The target is a bacterial plasmid stabilization protein, possibly just one domain of it. Its binding site is mostly helical, with a strand and a loop also contributing, and a 66-residue minibinder meets it with side chains from its own beta strands.

Target sequence: MNTEFLPEADAEFREAVRYYEEEAPGVGMAFIAEVHRAISLIVQNPDAAVAVVSGIRRKVLHHFPYNVMYSVEAALVVIVAVAHQKRRPRYWRGRVKKLKERRGQIG

Starting binder: DPNEKAYFVRPDGTPEQVTPEEAKRLMKEEEAKGFRLVYRNRQGISLFFMFENEKGEEVFFIIIRQ

Modelled complex:
């Protein structure tokens, strides 16, 4: 099963990596590893989590105050957000609307 | 690529910076120990490899282009 990060999610991921690496050497690398470990678990069992809203599911990271927000699209897992837990809930909803509009145009 | 950095993350979670050539060699060594590649992903400037053995122990390799 393939994976894709939305541009906004990729930006959030890279900003978090930079932040943690500035905090201490190696912490950004640990964050990268934990995010991708979470994605690997999602890919292994994409329907395990219930949808939070609008078909978007959540994977909570173990050692960092972040959630990976994702949707399951046929043979693709789309990472919608790499969301700090202090961010306003569902701040990423605009990304979901844009993604669904793109899917509707393709069919 | 002289601007690439690589990291090997052992099961205890402590990252070690290595060269990309060392990362390639270490991947083969981990496979010889019974680890198998179970996940690979490219994301932006980083490439991520996750290996797992039969005990469920995990090692990671991260290659970053600067």
């Amino acid at each position: 099963m393939n994976t894709e990060f939305l541009p906004e999610a990729d930006a959030e991921f890279r900003e978090a990596v930079r932040y943690y690496e500035e905090e201490a050497p190696g912490v950004g690398m640990a964050f990268i590893a934990e995010v991708h470990r979470a994605i690997s678990l999602i890919v292994q069992n994409p329907d395990a989590a219930v949808a939070v809203v609008s078909g978007i599911r959540r994977k909570v990271l173990h050692h960092f105050p972040y959630n990976v927000m994702y949707s399951v699209e046929a043979a693709l897992v789309v990472i919608v957000a790499v969301a700090h837990q202090k961010r306003r809930p569902r701040y990423w909803r605009g990304r979901v609307k844009k993604l669904k509009e793109r899917r509707g145009q393709i069919g | 690529d002289p601007n690439e950095k690589a990291y090997f993350v052992r099961p205890d979670g402590t990252p070690e910076q290595v060269t990309p050539e060392e990362a390639k060699r270490l991947m083969k060594e981990e496979e010889a120990k019974g680890f198998r590649l179970v996940y690979r992903n490219r994301q932006g400037i980083s490439l991520f490899f996750m290996f797992e053995n039969e005990k469920g122990e995990e090692v990671f390799f991260i290659i970053i282009r600067q």

At the start, binder residues Y7, P15, I62 and I64 gather around target M29, while Y39, N41 and F48 surround target H36. Every effect on binding described here is a computed judgment of a predicted interface, so neither structures nor outcomes are measured. Each design is compared with the parent sequence, meaning the best one so far.

What happens with Q43M and M50E?

Prediction: This design is expected to be a weaker binder. In the parent sequence, Q43 on the third strand lies against target F5 and F13 and hydrogen-bonds to target D10, while M50 on the fourth only grazes target S40. Methionine cannot replace that bond, and glutamate adds charge at the rim. Either could matter, but the variant has no reliable bound model to inspect.

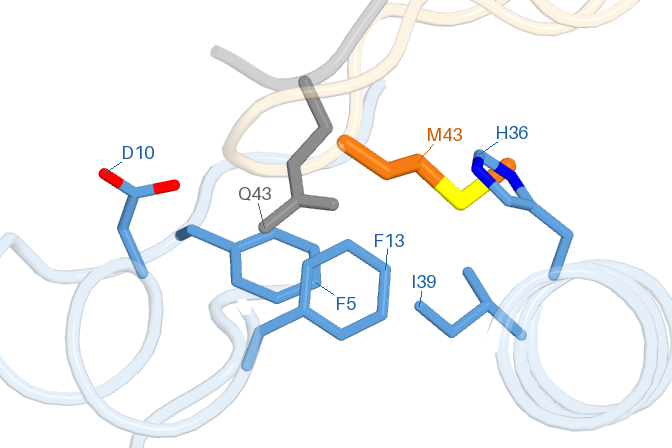
Q43M near target F5, D10 and F13, with the old side chain gray, the new one orange and target residues blue. In every panel, a dashed line is a polar contact in that particular model; some don't hold up in repeat predictions, and the text doesn't count them.

How do Y39H and E58D fare?

Prediction: A much weaker binder is expected. Binder Y39, on the third strand, hydrogen-bonds to target H36 and touches target I39 and S40. Binder E58, on the fifth, forms a salt bridge with target R37. Both replacements are shorter and may fall short of these partners, though their placement is uncertain.

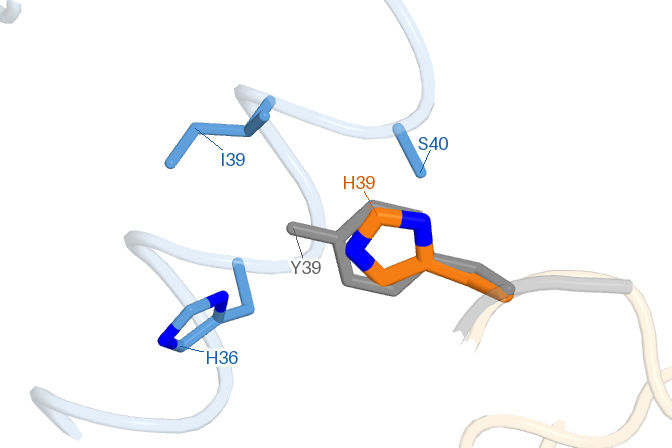
Y39H, overlaid on the parent's pose, with target H36, I39 and S40.

What about F35Y with N41V?

Prediction: The pair is expected to weaken binding. Binder F35 sits in a loop without a lasting target contact, whereas N41, on the third strand, hydrogen-bonds to target T3 and rests against H36. No dependable pose emerges. Valine's inability to make that bond is a plausible cause, but the loop swap cannot be excluded.

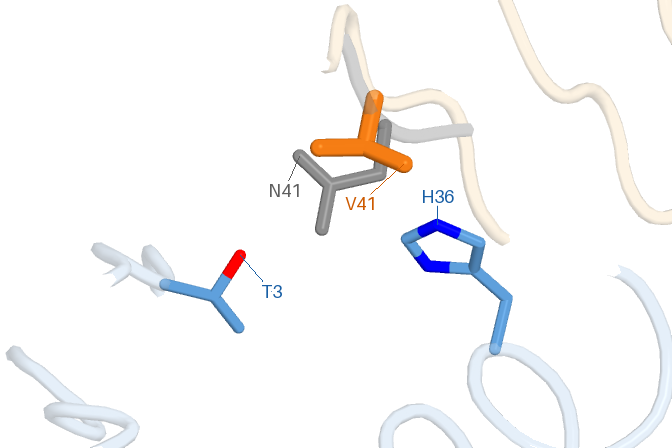
N41V beside target T3 and H36.

What do N41K and M50A do together?

Prediction: They are expected to give a far weaker binder. Lysine puts a long, charged chain where a compact amide meets target T3, and alanine trims away the light touch on target S40. The bound arrangement is uncertain, and the two effects cannot be separated.

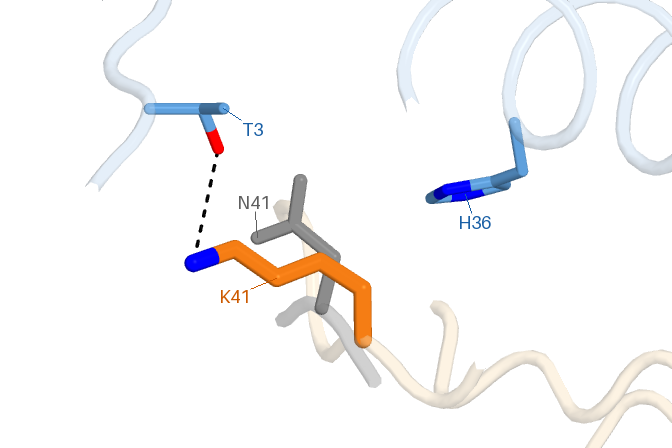
N41K with target T3 and H36.

And if M50A is paired with R40A?

Prediction: Binding is expected to be much weaker. Binder R40 has no consistent contact with the target and M50 hardly any, so the contacts do not explain why this design cannot be placed with confidence. Both residues are in strands, and two alanines might make the sheet less stable.

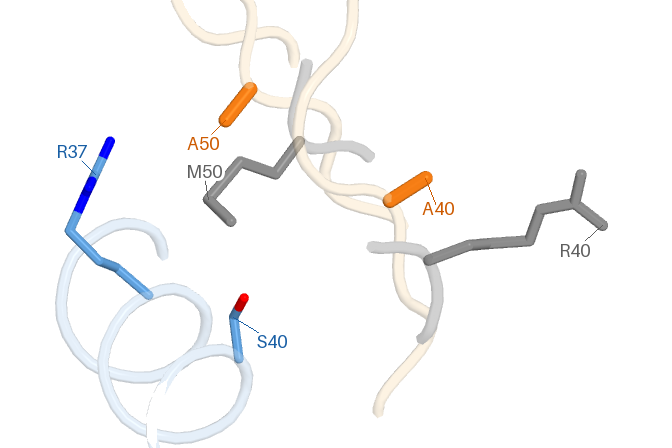
Binder swaps M50A and R40A with target R37 and S40.

What does Y7I do alone?

Prediction: This single swap is expected to make a much weaker binder. Y7, on the binder's first strand, lies against target M29, and with isoleucine there is no convincing docked arrangement. Methionine often sits well against aromatic rings, so a smaller, branched side chain may be a poor substitute despite being hydrophobic.

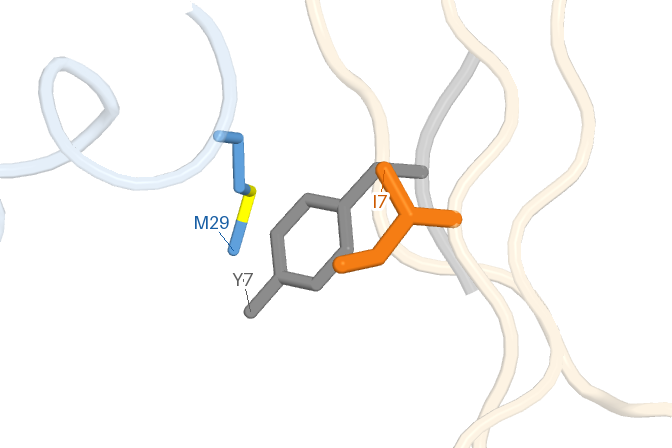
Y7I next to target M29.

How does the binder respond to Y39L and F48Y?

Prediction: Expect a far weaker binder. Leucine gives up the ring and hydroxyl that binder Y39 presents to target H36. Binder F48, on the fourth strand, covers target A33 and H36, and tyrosine adds a hydroxyl that may be hard to accommodate there. Without a trustworthy pose, both remain suspects.

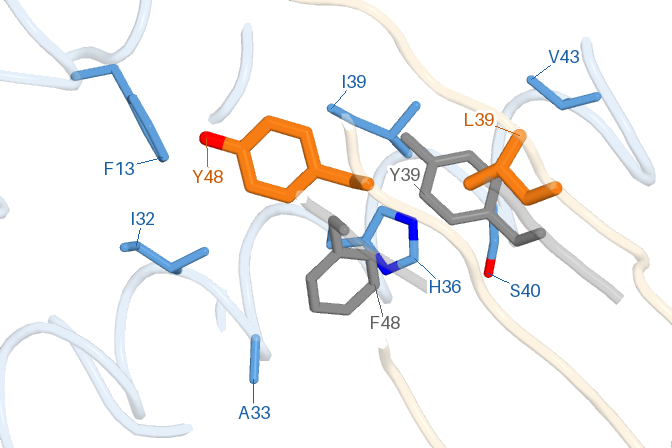
Y39L and F48Y with target residues including A33, H36, I39 and S40.

Where do Y7P and N41Q lead?

Prediction: This design is expected to bind much more weakly. Proline removes the ring beside target M29 and tends to disrupt strands. Glutamine keeps the amide of binder N41 but extends it by one carbon, possibly overshooting target T3. The modelled complex is too uncertain to confirm either idea.

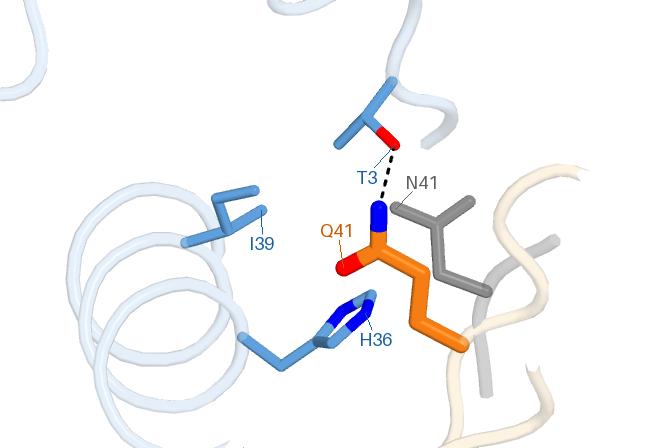
N41Q near target T3, H36 and I39.

What comes of Y39F and F60H?

Prediction: A much stronger binder is expected, and this becomes the parent sequence. Binder F39 keeps the packing against target I39 and S40 but lets go of target H36, which now hydrogen-bonds to binder N41 and S46. S46 also gains contact with target I32. On the fifth strand, H60 leans on target R37, where F60 lay against A33. Removing the tyrosine hydroxyl may free H36 for other partners, though neither swap can take the credit alone.

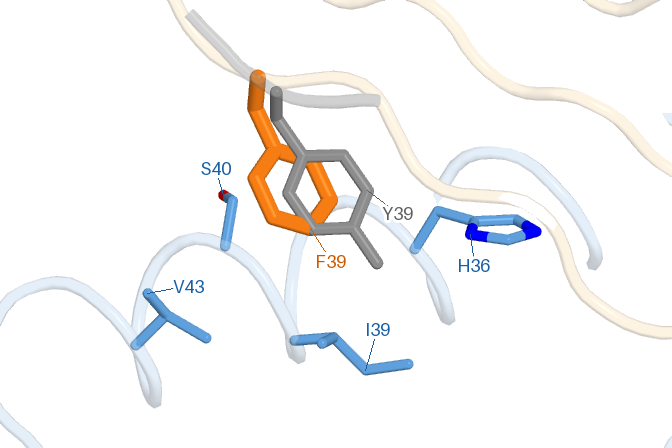
Y39F with target H36, I39, S40 and V43.

What is the effect of I62T?

Prediction: The result is expected to be a much weaker binder. In the parent sequence, I62 on the fifth strand spans target M29, I32 and A33, while threonine reaches only I32. Binder P15 also loses target G26 and M29, and S46 loses I32, although binder F39 picks up target V43. A smaller, more polar residue seems to loosen this whole hydrophobic patch.

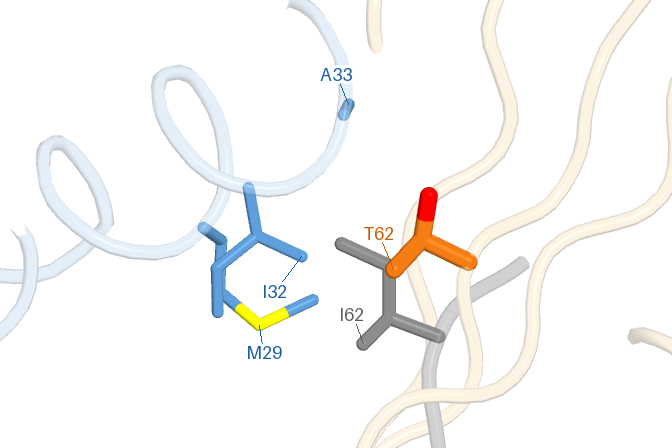
I62T facing target M29, I32 and A33.

How about F39D with I64L?

Prediction: Much weaker binding is expected. Aspartate replaces the ring lying on target I39 and S40 with a short, charged group that is costly to bury. Leucine changes the side chain's shape where binder I64 meets target M29. The aspartate looks the harsher change, but no reliable pose is available to check.

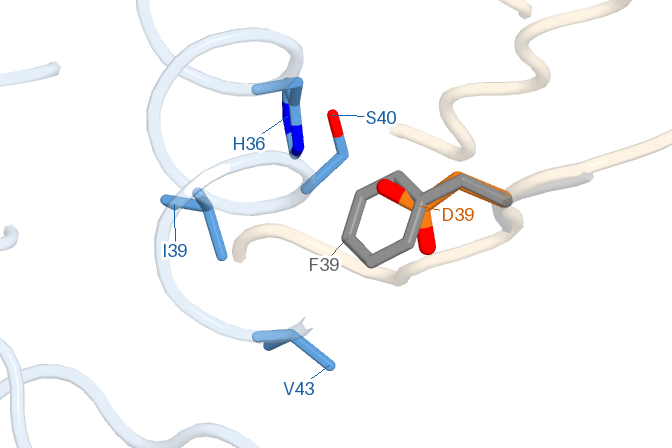
F39D, overlaid on the parent's pose, with target H36, I39, S40 and V43.

What follows from N41T alone?

Prediction: It is expected to be a far weaker binder. Binder N41 now hydrogen-bonds to both target T3 and H36, and the threonine version finds no well-defined position on the target. Threonine is also polar, which suggests that the reach and geometry of asparagine's amide are what count.

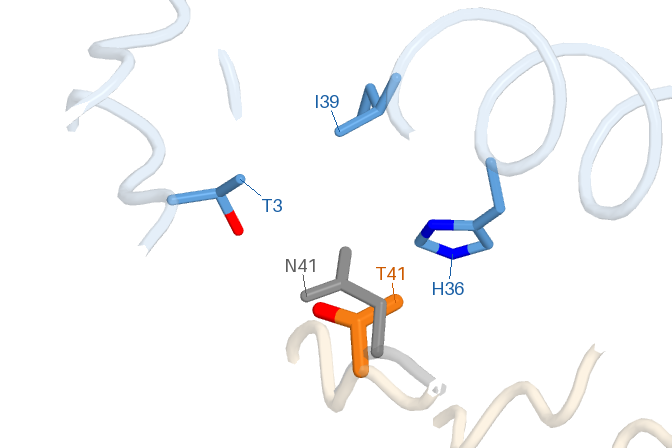
N41T beside target T3, H36 and I39.

How do P15V and S46L compare?

Prediction: This design is expected to be a stronger binder, and both swaps carry forward. On the binder's second strand, V15 touches target G26 and M29 just as proline does. On the fourth, L46 trades serine's hydrogen bond to target H36 for packing across target F13, I32 and H36. Binder Q43 gains a hydrogen bond to H36, and F39 reaches target V43. Broader hydrophobic coverage may explain the gain, though valine may also suit the strand better.

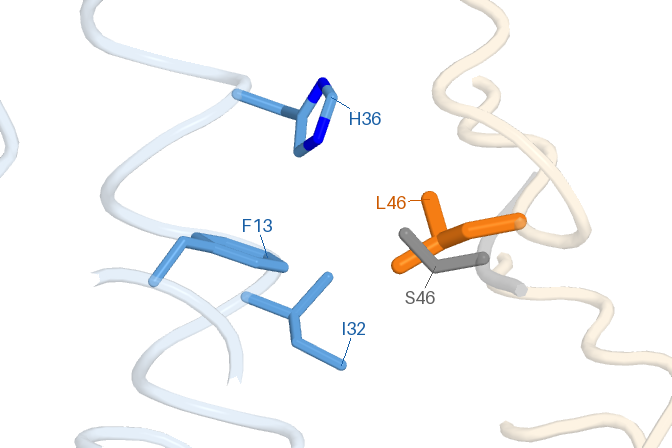
S46L among target F13, I32 and H36.

What does I45D do?

Prediction: Stronger binding is expected, so D45 joins the parent sequence. Neither residue at this binder loop position keeps up any contact with the target, so the contacts offer no explanation. Aspartate may simply suit an exposed loop better than isoleucine does.

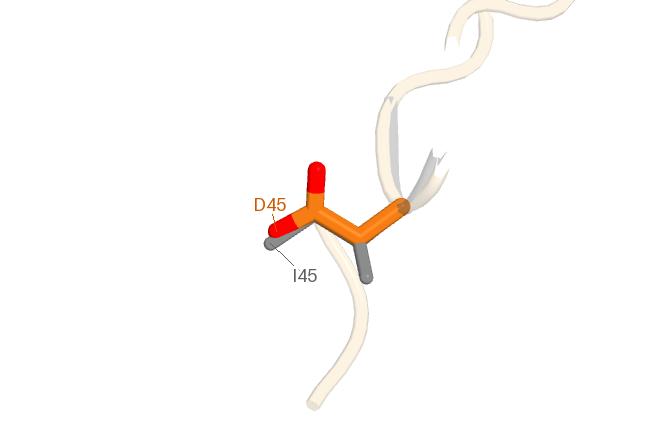
I45D, with no target residue close enough to draw.

What happens with V9W and H60L?

Prediction: Together they are expected to make a much weaker binder. On the first strand, V9 only brushes target A33, while W9 presses on both M29 and A33. Binder H60 rests on A33 in the current parent, but leucine scarcely reaches it. Meanwhile, binder V15 loses target G26 and M29, and E58 loses its packing against target R37. The bulky tryptophan may win its contacts by displacing neighbours, although leucine could share the blame.

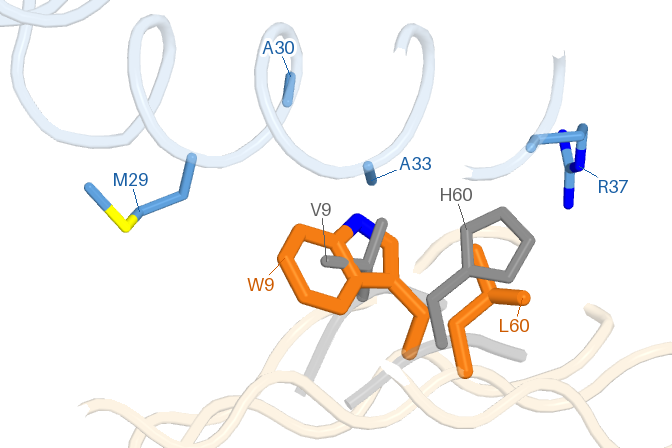
V9W and H60L with target M29, A30, A33 and R37.

How does Y7I fare alongside M50E?

Prediction: This combination is expected to bind far more weakly. It removes the ring against target M29 and puts a charge where binder M50 skims target R37 and S40. No credible complex emerges, so there is no evidence of a new salt bridge to R37. The result agrees with Y7I alone and leaves the role of M50E unresolved.

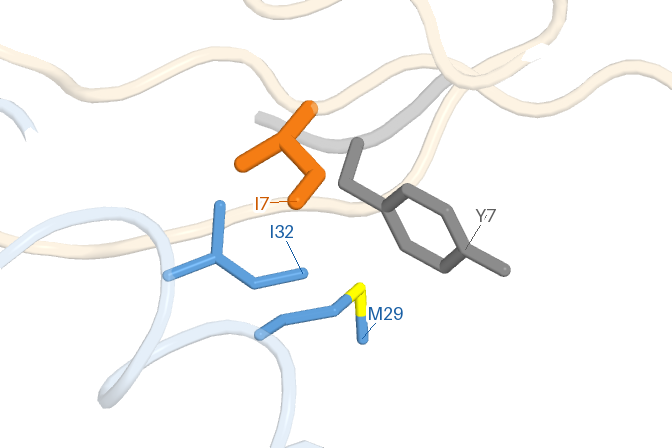
Y7I near target M29 and I32.

The best design overall carries P15V, Y39F, I45D, S46L and F60H. Its interface is confidently predicted, and it is expected to be a much stronger binder than the start.

Final binder: DPNEKAYFVRPDGTVEQVTPEEAKRLMKEEEAKGFRLVFRNRQGDLLFFMFENEKGEEVHFIIIRQ

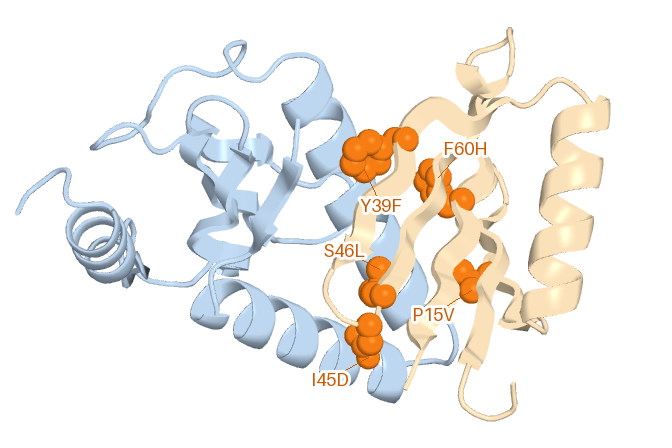
The final complex, with the target pale blue, the binder pale orange and side chains that differ from the start as orange spheres.

For this target, the predictions favor hydrophobic coverage of the helical face combined with well-placed amides. Around target M29, they favor an aromatic Y7 and a fully hydrophobic I62 on the binder, supported by V15 and I64. Further along, binder L46 and F48 cover target F13, I32, A33 and H36, while binder F39 lies on target I39, S40 and V43. The polar links come from binder N41 to target T3 and H36, Q43 to target D10 and H36, and E58 to target R37. The favored design also has H60 against target A33 and aspartate at loop position 45.

The clearest things to avoid in the binder are isoleucine at 7 and threonine at 41 or 62. Paired swaps also argue, less directly, against other replacements for N41, against histidine, leucine or aspartate at 39, and against combining tryptophan at 9 with leucine at 60.